# Nanobody edits against a DUF6966 domain-containing protein

Target, a DUF6966 domain-containing protein from Gammaproteobacteria: MESKPDQLLHVIEEAAALMRSVGEDHWAGWLEKDARWIRASDFYGVQHFYSAFGGMGSITDLVIHPLNKHRVAESEISAVNDRLQYLLGRGYELAQEVRREEAGG

Starting nanobody, numbered sequentially along the chain: QVQLVESGGGLVQAGGSLRLSCAASGITIKYLLMGWYRQAPGKERELVAGINVLLGRTYYADSVKGRFTISRDNAKNTVYLQMNSLKPEDTAVYYCAARGGSSREPDYWGQGTQVTVSS

The predicted pose of the binder on its target:
Amino acid sequence: MESKPDQLLHVIEEAAALMRSVGEDHWAGWLEKDARWIRASDFYGVQHFYSAFGGMGSITDLVIHPLNKHRVAESEISAVNDRLQYLLGRGYELAQEVRREEAGG
Amino acid sequence: QVQLVESGGGLVQAGGSLRLSCAASGITIKYLLMGWYRQAPGKERELVAGINVLLGRTYYADSVKGRFTISRDNAKNTVYLQMNSLKPEDTAVYYCAARGGSSREPDYWGQGTQVTVSS
Repeated sequence: MESKPDQLLHVIEEAAALMRSVGEDHWAGWLEKDARWIRASDFYGVQHFYSAFGGMGSITDLVIHPLNKHRVAESEISAVNDRLQYLLGRGYELAQEVRREEAGG
Repeated sequence: QVQLVESGGGLVQAGGSLRLSCAASGITIKYLLMGWYRQAPGKERELVAGINVLLGRTYYADSVKGRFTISRDNAKNTVYLQMNSLKPEDTAVYYCAARGGSSREPDYWGQGTQVTVSS
């Protein structure tokens, strides 16, 4: 059975790889740091990942589009964004669970 | 070429309502973070309301929560700001703005439309 931190790590790595594949370097770099910390069993990686969500313009609002200098064909925009939003949503849920477990909840 | 064109501003008495429109051309709003900002004389431009069109998520400044509603009509490629219960402190130039999800600042701005609320 895979632990919640390991599940989170895999989701973060997949999201970062997707972002790199379309030229989203800012958020990919953010996630890659989180992955490095989580792989080293550093809880800070979970908290740093979680901190990317929330307000206007946060990772929650990321949209992959050529106008944002992303390398994505028009026919693929919808599918790439759907996949990205799925991965980020799953990561957010996992991070909440890991944070609750660490806090004793 | 991307253009954002605001309309619907004007003079209104306190307690009244106005509806601002922002028609976008040269870009499809569906994948953008659209926002309304305002700037009063002598003050910095501030975010009033925002919408992530793809996700449907909305954002409001505390000063306008419950009074203002942001919405869009994808068929008209337009966002709206419904402003109810207007107060004199809402007097400002209102700007429509658009940005991609990773930018911290809007990539495109409209020309602005004046809203003046008299007491």

Every structure here, and every gain, loss or lack of change in binding, was computed rather than measured.

## Mutant 1

With phenylalanine in place of Tyr31 (CDR1) and serine in place of Gly101 (CDR3), the nanobody came out ahead of the starting design in the prediction. Phe31 still lay against target Val63 and His65, gave up Ile77 and gained a backbone hydrogen bond to Asn68. Gly101 had only grazed the target, whereas serine touched its Leu62 and hydrogen-bonded to Asn68 and the Val63 backbone. A small hydroxyl plausibly suits that loop, although the edits were not separated. This became the current lead.

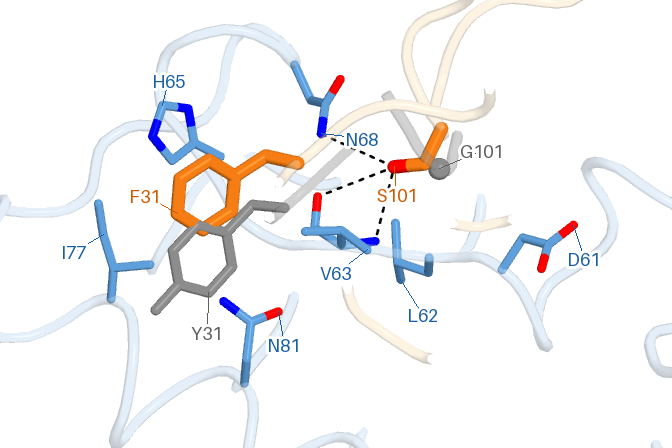
Phenylalanine in place of Tyr31 and serine in place of Gly101 near target Val63, His65 and Asn68, with old side chains gray, new ones orange and target residues blue. The close-ups each come from a single predicted structure, whose polar contacts are dashed; some don't hold up in repeat predictions, and the text doesn't count them.

## Mutant 2

Tyrosine in place of both Phe31 and Arg57 (CDR2) was predicted to impair binding. Tyr31 regained target Ile77 but lost the backbone bond to Asn68. Tyr57 rested on target Thr60 as arginine had, minus the positive charge. Either loss could have mattered, and neither edit was kept.

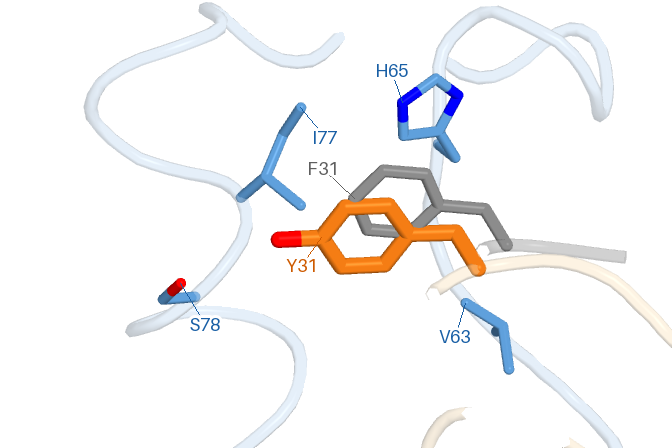
Tyrosine in place of Phe31, with target Val63, His65, Ile77 and Ser78.

## Mutant 3

Valine in place of Thr28 (CDR1) and aspartate in place of Tyr59 (CDR2) sent computed binding far down, and both were discarded. No reliable complex was obtained. Thr28 had only brushed target Leu67, while Tyr59 had covered Gly55, Met56 and Asp61 and hydrogen-bonded to that aspartate. Swapping the ring for a negative charge beside another negative charge was the likelier problem.

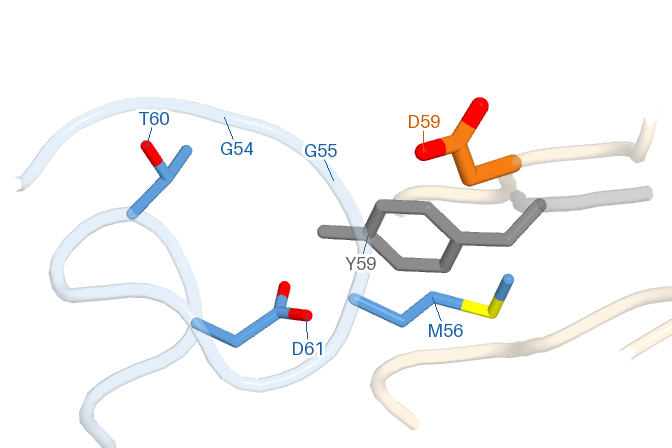
Aspartate in place of Tyr59, with target Gly55, Met56 and Asp61.

## Mutant 4

Tyrosine in place of Leu55 (CDR2) was predicted to be advantageous and gave the new current lead. Leucine had leaned on target Gln85, and the larger ring reached Val63 as well. Bridging that helix residue and the loop apparently outweighed the loss of binder Ser101's side-chain hydrogen bond to target Asn68.

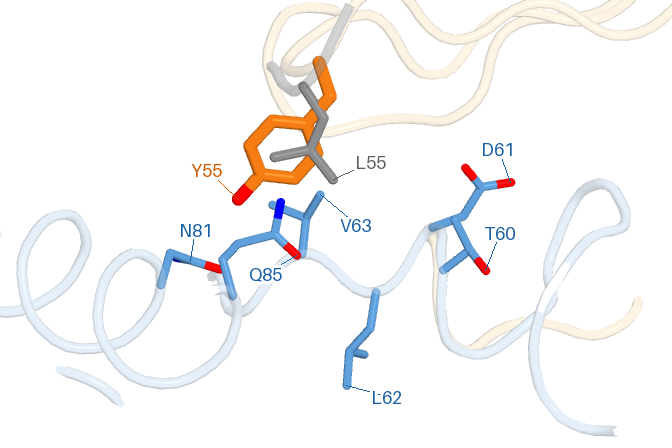
Tyrosine in place of Leu55, with target Val63, Asn81 and Gln85.

## Mutant 5

Carrying serine in place of Tyr59 and proline in place of Gly100 (CDR3), this mutant was expected to be a much weaker binder and was dropped. Serine hardly reached target Met56 and lost Gly55 and Asp61. Pro100 settled against target Asn68, to which binder Ser101 and Ser102 gained hydrogen bonds, while Ser102 released Glu24. Those gains probably could not replace the tyrosine, though proline may have carried its own cost.

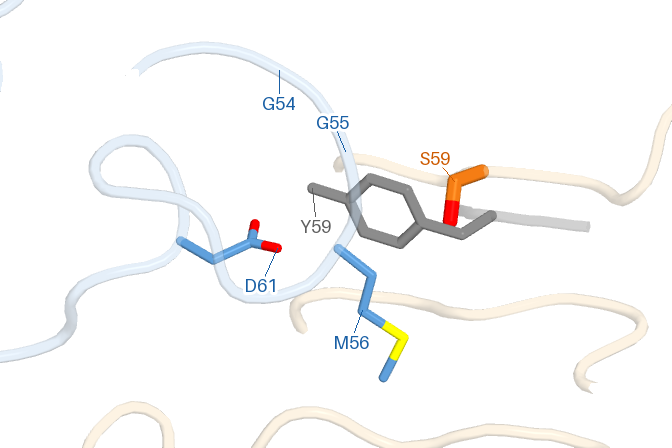
Serine in place of Tyr59, with target Gly55, Met56 and Asp61.

## Mutant 6

On its own, tyrosine in place of Phe31 was predicted to be tolerated, with essentially no change, so the current lead stood. Both rings met target Val63 and His65 and kept the backbone bond to Asn68. The hydroxyl thus seemed unimportant, pointing to Ser101 for the gain in mutant 1 and Tyr57 for the loss in mutant 2, although the surrounding sequence had since changed.

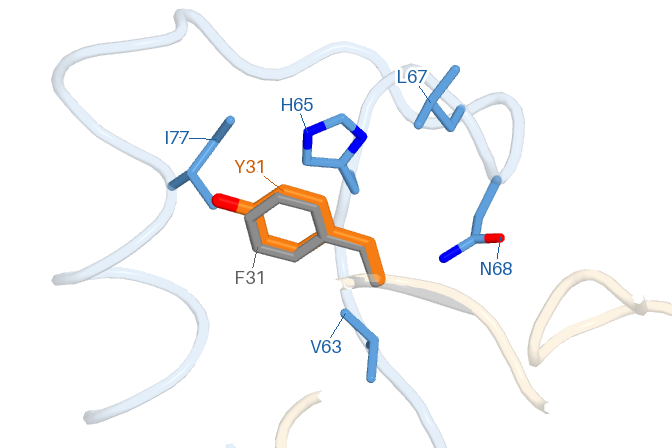
Tyrosine in place of Phe31, with target Val63, His65 and Asn68.

## Mutant 7

Tyrosine in place of Asn52 (CDR2), together with asparagine in place of Tyr59, came out far behind in the prediction and was not retained. Its binding mode was uncertain. Both original residues had gripped target Asp61, with Asn52 hydrogen-bonding to its backbone and side chain. A bulky ring at 52 and a short amide at 59 may each have disturbed that arrangement.

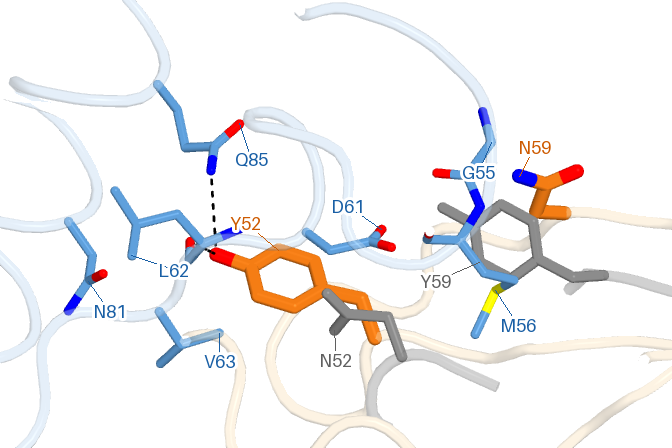
Tyrosine in place of Asn52 and asparagine in place of Tyr59, with target Gly55, Met56 and Asp61.

## Mutant 8

Computed binding went down with arginine in place of Thr28 and serine in place of Arg57, so the current lead was unchanged. Position 28 remained marginal beside target Leu67. Arg57 had contacted Thr60, bonded to its backbone and formed a salt bridge with Asp61, while serine held nothing steadily. Binder Asn52 also lost its close fit against target Asp61, although Arg104 gained a hydrogen bond to His26. As with mutant 2, losing Arg57 was a plausible cause.

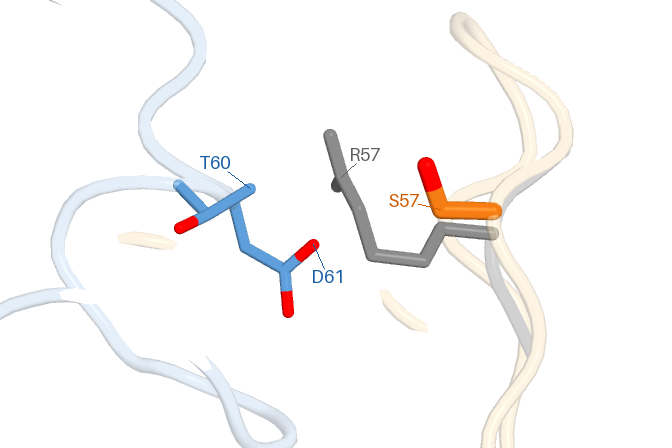
Serine in place of Arg57, with target Thr60 and Asp61.

## Mutant 9

Leucine in place of Gly100 and glycine in place of Ser102, both in CDR3, were predicted to improve binding and entered the current lead. Leu100 only skimmed target Leu67, Asn68 and Lys69, and Gly102 gave up serine's hydrogen bonds to Glu24 and His70. Those changes did not explain the gain. Binder Ser101 recovered its side-chain bond to target Asn68, so the pair may have helped by repositioning the loop.

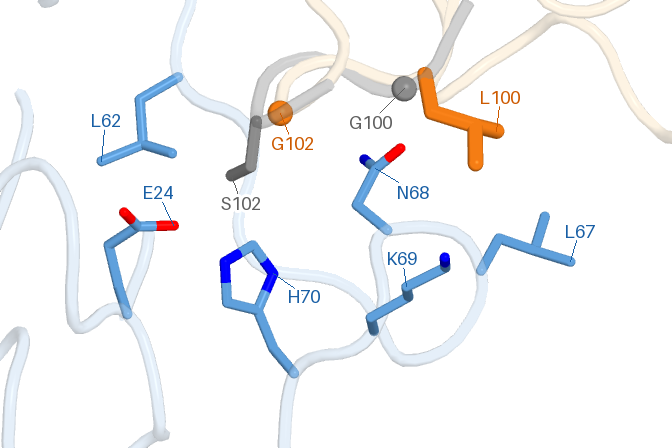
Leucine in place of Gly100 and glycine in place of Ser102, with target Glu24, Leu67, Asn68, Lys69 and His70.

## Mutant 10

Glutamine in place of Phe31 was predicted to be damaging and was rejected. It preserved the contacts with target Val63, His65 and Asn68, and binder Ser101 even gained packing against Val63, so the contacts alone offered no explanation. Since tyrosine had been tolerated, a flat aromatic ring probably covered this patch better than a flexible amide.

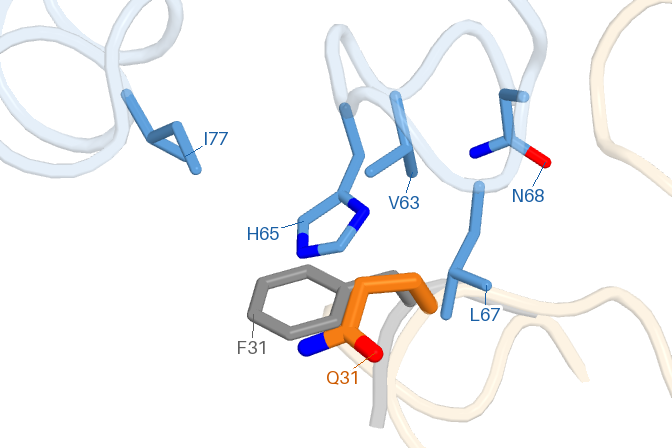
Glutamine in place of Phe31, with target Val63, His65 and Asn68.

## Mutant 11

Phenylalanine in place of Leu33 (CDR1) and glutamate in place of Tyr55 made for a far weaker expected binder, which was set aside. It could not be placed confidently on the target. Leu33 had fitted against target Met56 and Asp61, where a ring might be too large. Glutamate removed the aromatic bridge between Val63 and Gln85 and brought charge near a nonpolar side chain.

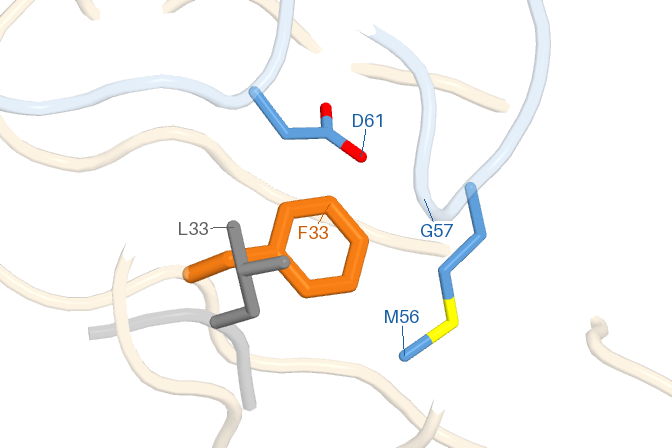
Phenylalanine in place of Leu33, with target Met56, Gly57 and Asp61.

## Mutant 12

The combination of leucine in place of Tyr55 and alanine in place of Arg99 (CDR3) fell far behind in the prediction and went no further. Leu55 lost target Val63 and only grazed Thr60 and Gln85. Ala99 lacked arginine's light contact with Met56 and Gly57, and binder Asn52 again loosened against target Asp61. Reversing mutant 4 likely explained part of the drop, and Arg99 may have mattered more than its faint contacts suggested.

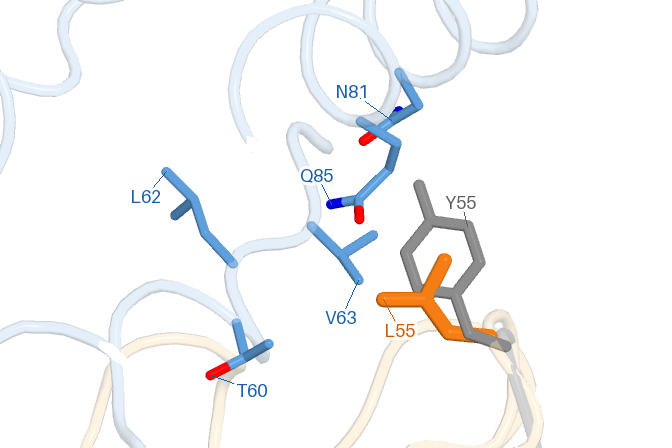
Leucine in place of Tyr55, with target Thr60, Val63 and Gln85.

## Mutant 13

Isoleucine in place of Leu32 (CDR1) with glycine in place of Asn52 was predicted to impair binding severely, and the current lead stayed. No trustworthy binding geometry emerged. Leu32 had been peripheral, just reaching target Asn68. Glycine removed the amide that bonded to target Asp61, making it the stronger suspect, though branching at 32 could also have altered CDR1.

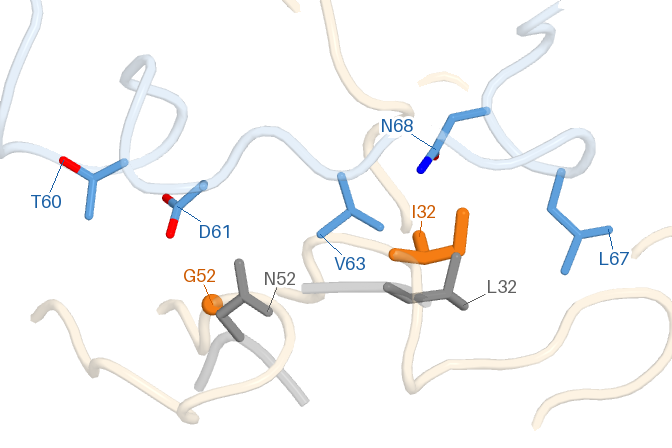
Isoleucine in place of Leu32 and glycine in place of Asn52, with target Asp61 and Asn68.

## Mutant 14

Computed binding dropped sharply with aspartate in place of Gly50 (CDR2) and arginine in place of Ser101, and neither was adopted. The complex was too uncertain to show new contacts. Gly50 had sat just beside target Met56, perhaps leaving little room for a charged group. Arginine was probably too long to reproduce serine's hydrogen bonds to target Asn68 and the Val63 backbone.

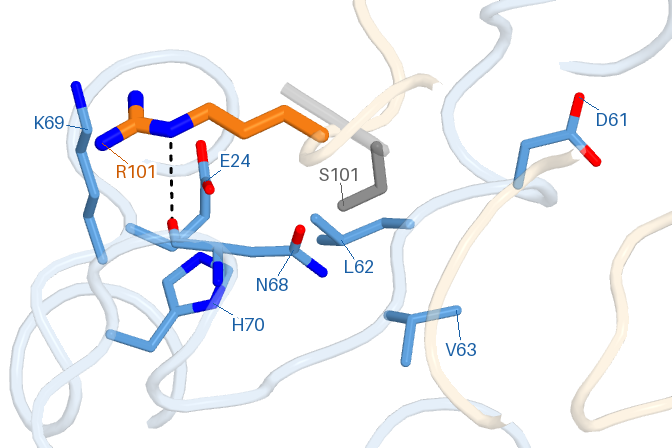
Arginine in place of Ser101, with target Leu62, Val63 and Asn68.

## Mutant 15

With isoleucine in place of Leu54 (CDR2) and glutamate in place of Arg99, the mutant came out behind in the prediction and was dropped. Position 54 still met target Val63, while Glu99 brushed Gly57 but no longer Met56. Binder Ser101 traded its side-chain bond to target Asn68 for one to the Asp61 backbone, plus packing against Val63 and Asn68. Reversing the charge may have unsettled CDR3, but either edit could have been responsible.

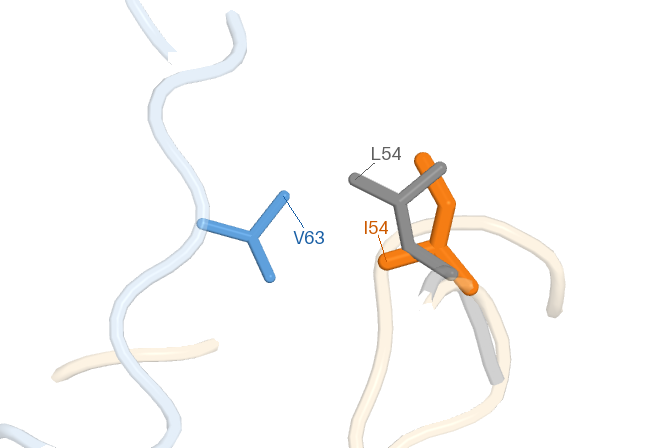
Isoleucine in place of Leu54, with target Val63.

## Mutant 16

Isoleucine in place of Leu54, alone this time, was also predicted to be damaging, leaving the current lead intact. Both isomers touched target Val63, so the contacts did not reveal why. Branching nearer the backbone may have fitted less well. This edit could therefore account for at least part of mutant 15's loss.

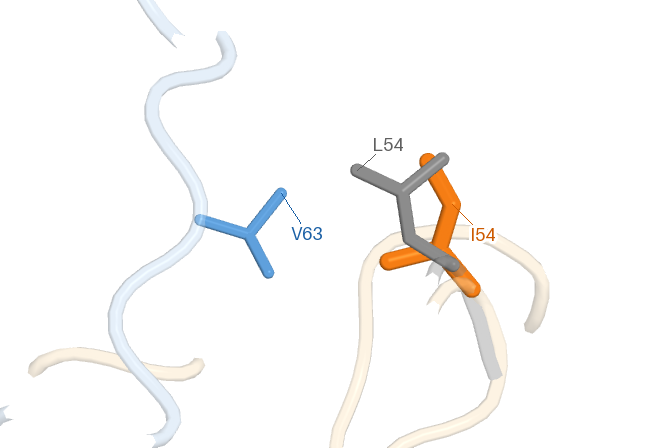
Isoleucine in place of Leu54, beside target Val63.

## Mutant 17

Phenylalanine in place of Leu33 and tryptophan in place of Tyr55 were expected to give a much weaker binder and were not kept. No dependable complex resulted. Tryptophan retained aromatic character but may have been too broad for tyrosine's site on target Val63 and Gln85. Because mutant 11 also carried Phe33, crowding at target Met56 and Asp61 could explain both results.

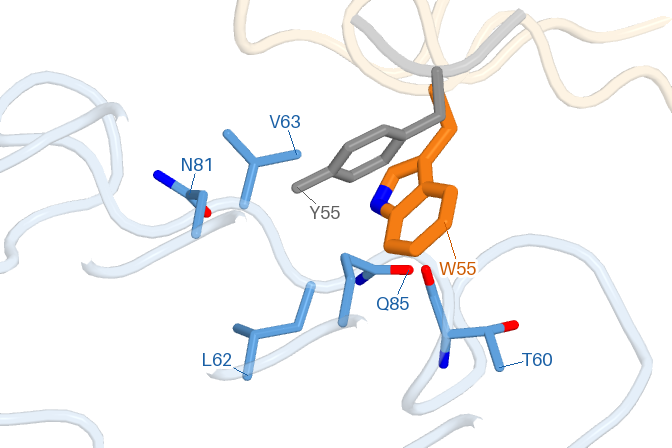
Tryptophan in place of Tyr55, laid onto the earlier design's pose, with target Val63, Asn81 and Gln85.

## Mutant 18

Asparagine in place of both Phe31 and Arg99 was predicted to be highly damaging, and the pair was discarded. Asn31 kept target His65 but left Val63 for Leu67, bonding to Asn68 through its side chain. Asn99 only grazed Met56. Binder Ser101 now touched target Asn68 without hydrogen-bonding to it, and Asn52 loosened against Asp61. A new bond from binder Tyr55 to target Asn81 evidently did not compensate.

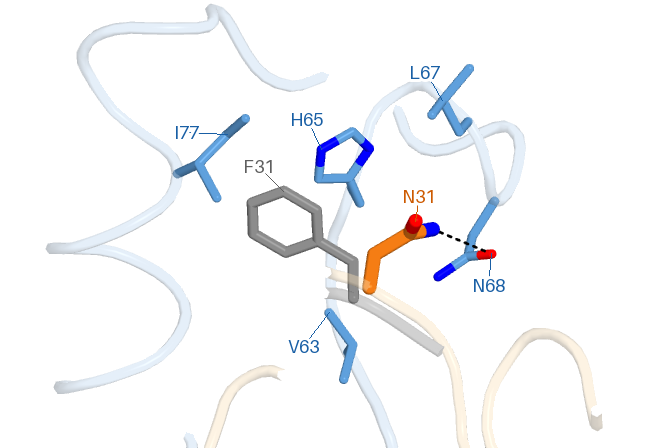
Asparagine in place of Phe31, with target Val63, His65, Leu67 and Asn68.

## Mutant 19

Tyrosine in place of Asn52 and histidine in place of Tyr55 sent computed binding steeply down, so the current lead remained. The mutant's placement was unreliable. As in mutant 7, tyrosine displaced the compact amide at target Asp61, while the smaller, more polar histidine may have spanned Val63 and Gln85 poorly. Their shares of the loss were unresolved.

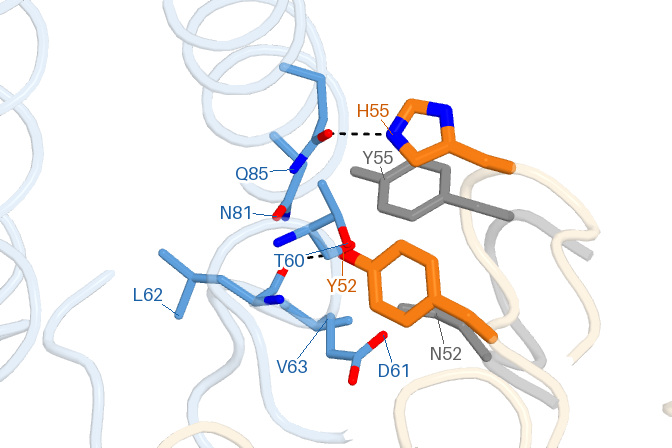
Tyrosine in place of Asn52 and histidine in place of Tyr55, with target Asp61, Val63 and Gln85.

## What this target wants from a binder

The best design was mutant 9, carrying Phe31, Tyr55, Leu100, Ser101 and Gly102. It had a confidently modelled interface and was expected to be a far stronger binder than the starting nanobody.

Final sequence: QVQLVESGGGLVQAGGSLRLSCAASGITIKFLLMGWYRQAPGKERELVAGINVLYGRTYYADSVKGRFTISRDNAKNTVYLQMNSLKPEDTAVYYCAARLSGSREPDYWGQGTQVTVSS

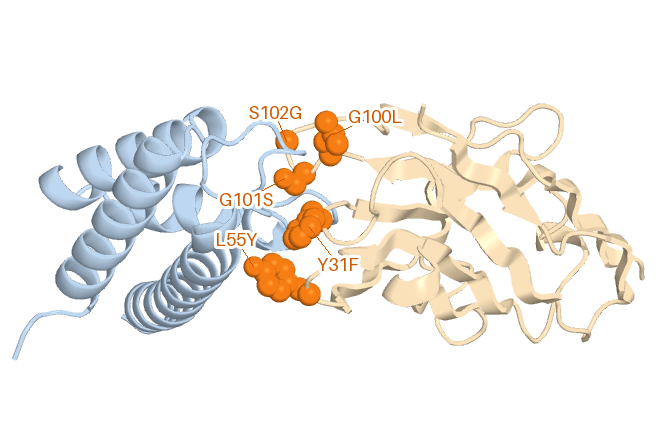
The final complex, with the target pale blue, the binder pale orange and side chains that differ from the start as orange spheres.

Around target Met56 and Asp61, the predictions favored keeping binder Leu33 and framework Leu47 for nonpolar packing, Asn52 as a compact hydrogen-bonding partner, and Tyr59 for both roles. Around target Val63, they favored an aromatic ring at binder position 31, leucine at 54, and tyrosine at 55 reaching across to Gln85. Toward target Asn68, they favored a small hydroxyl at binder position 101, flanked by Leu100 and Gly102. Binder Ile27 covered target Leu67 but, like Leu47, was never varied.

The clearest things to avoid, from single edits, were glutamine at 31 and isoleucine at 54. Paired edits also argued, less directly, against shrinking Tyr59, enlarging Leu33, introducing charge at 50, 55 or 101, and replacing Asn52, Arg57 or Arg99. Overall, the predictions favored side chains closely matched in shape to the target's Gly55 to Asn68 stretch, with hydrogen bonds to Asp61 and Asn68 preserved.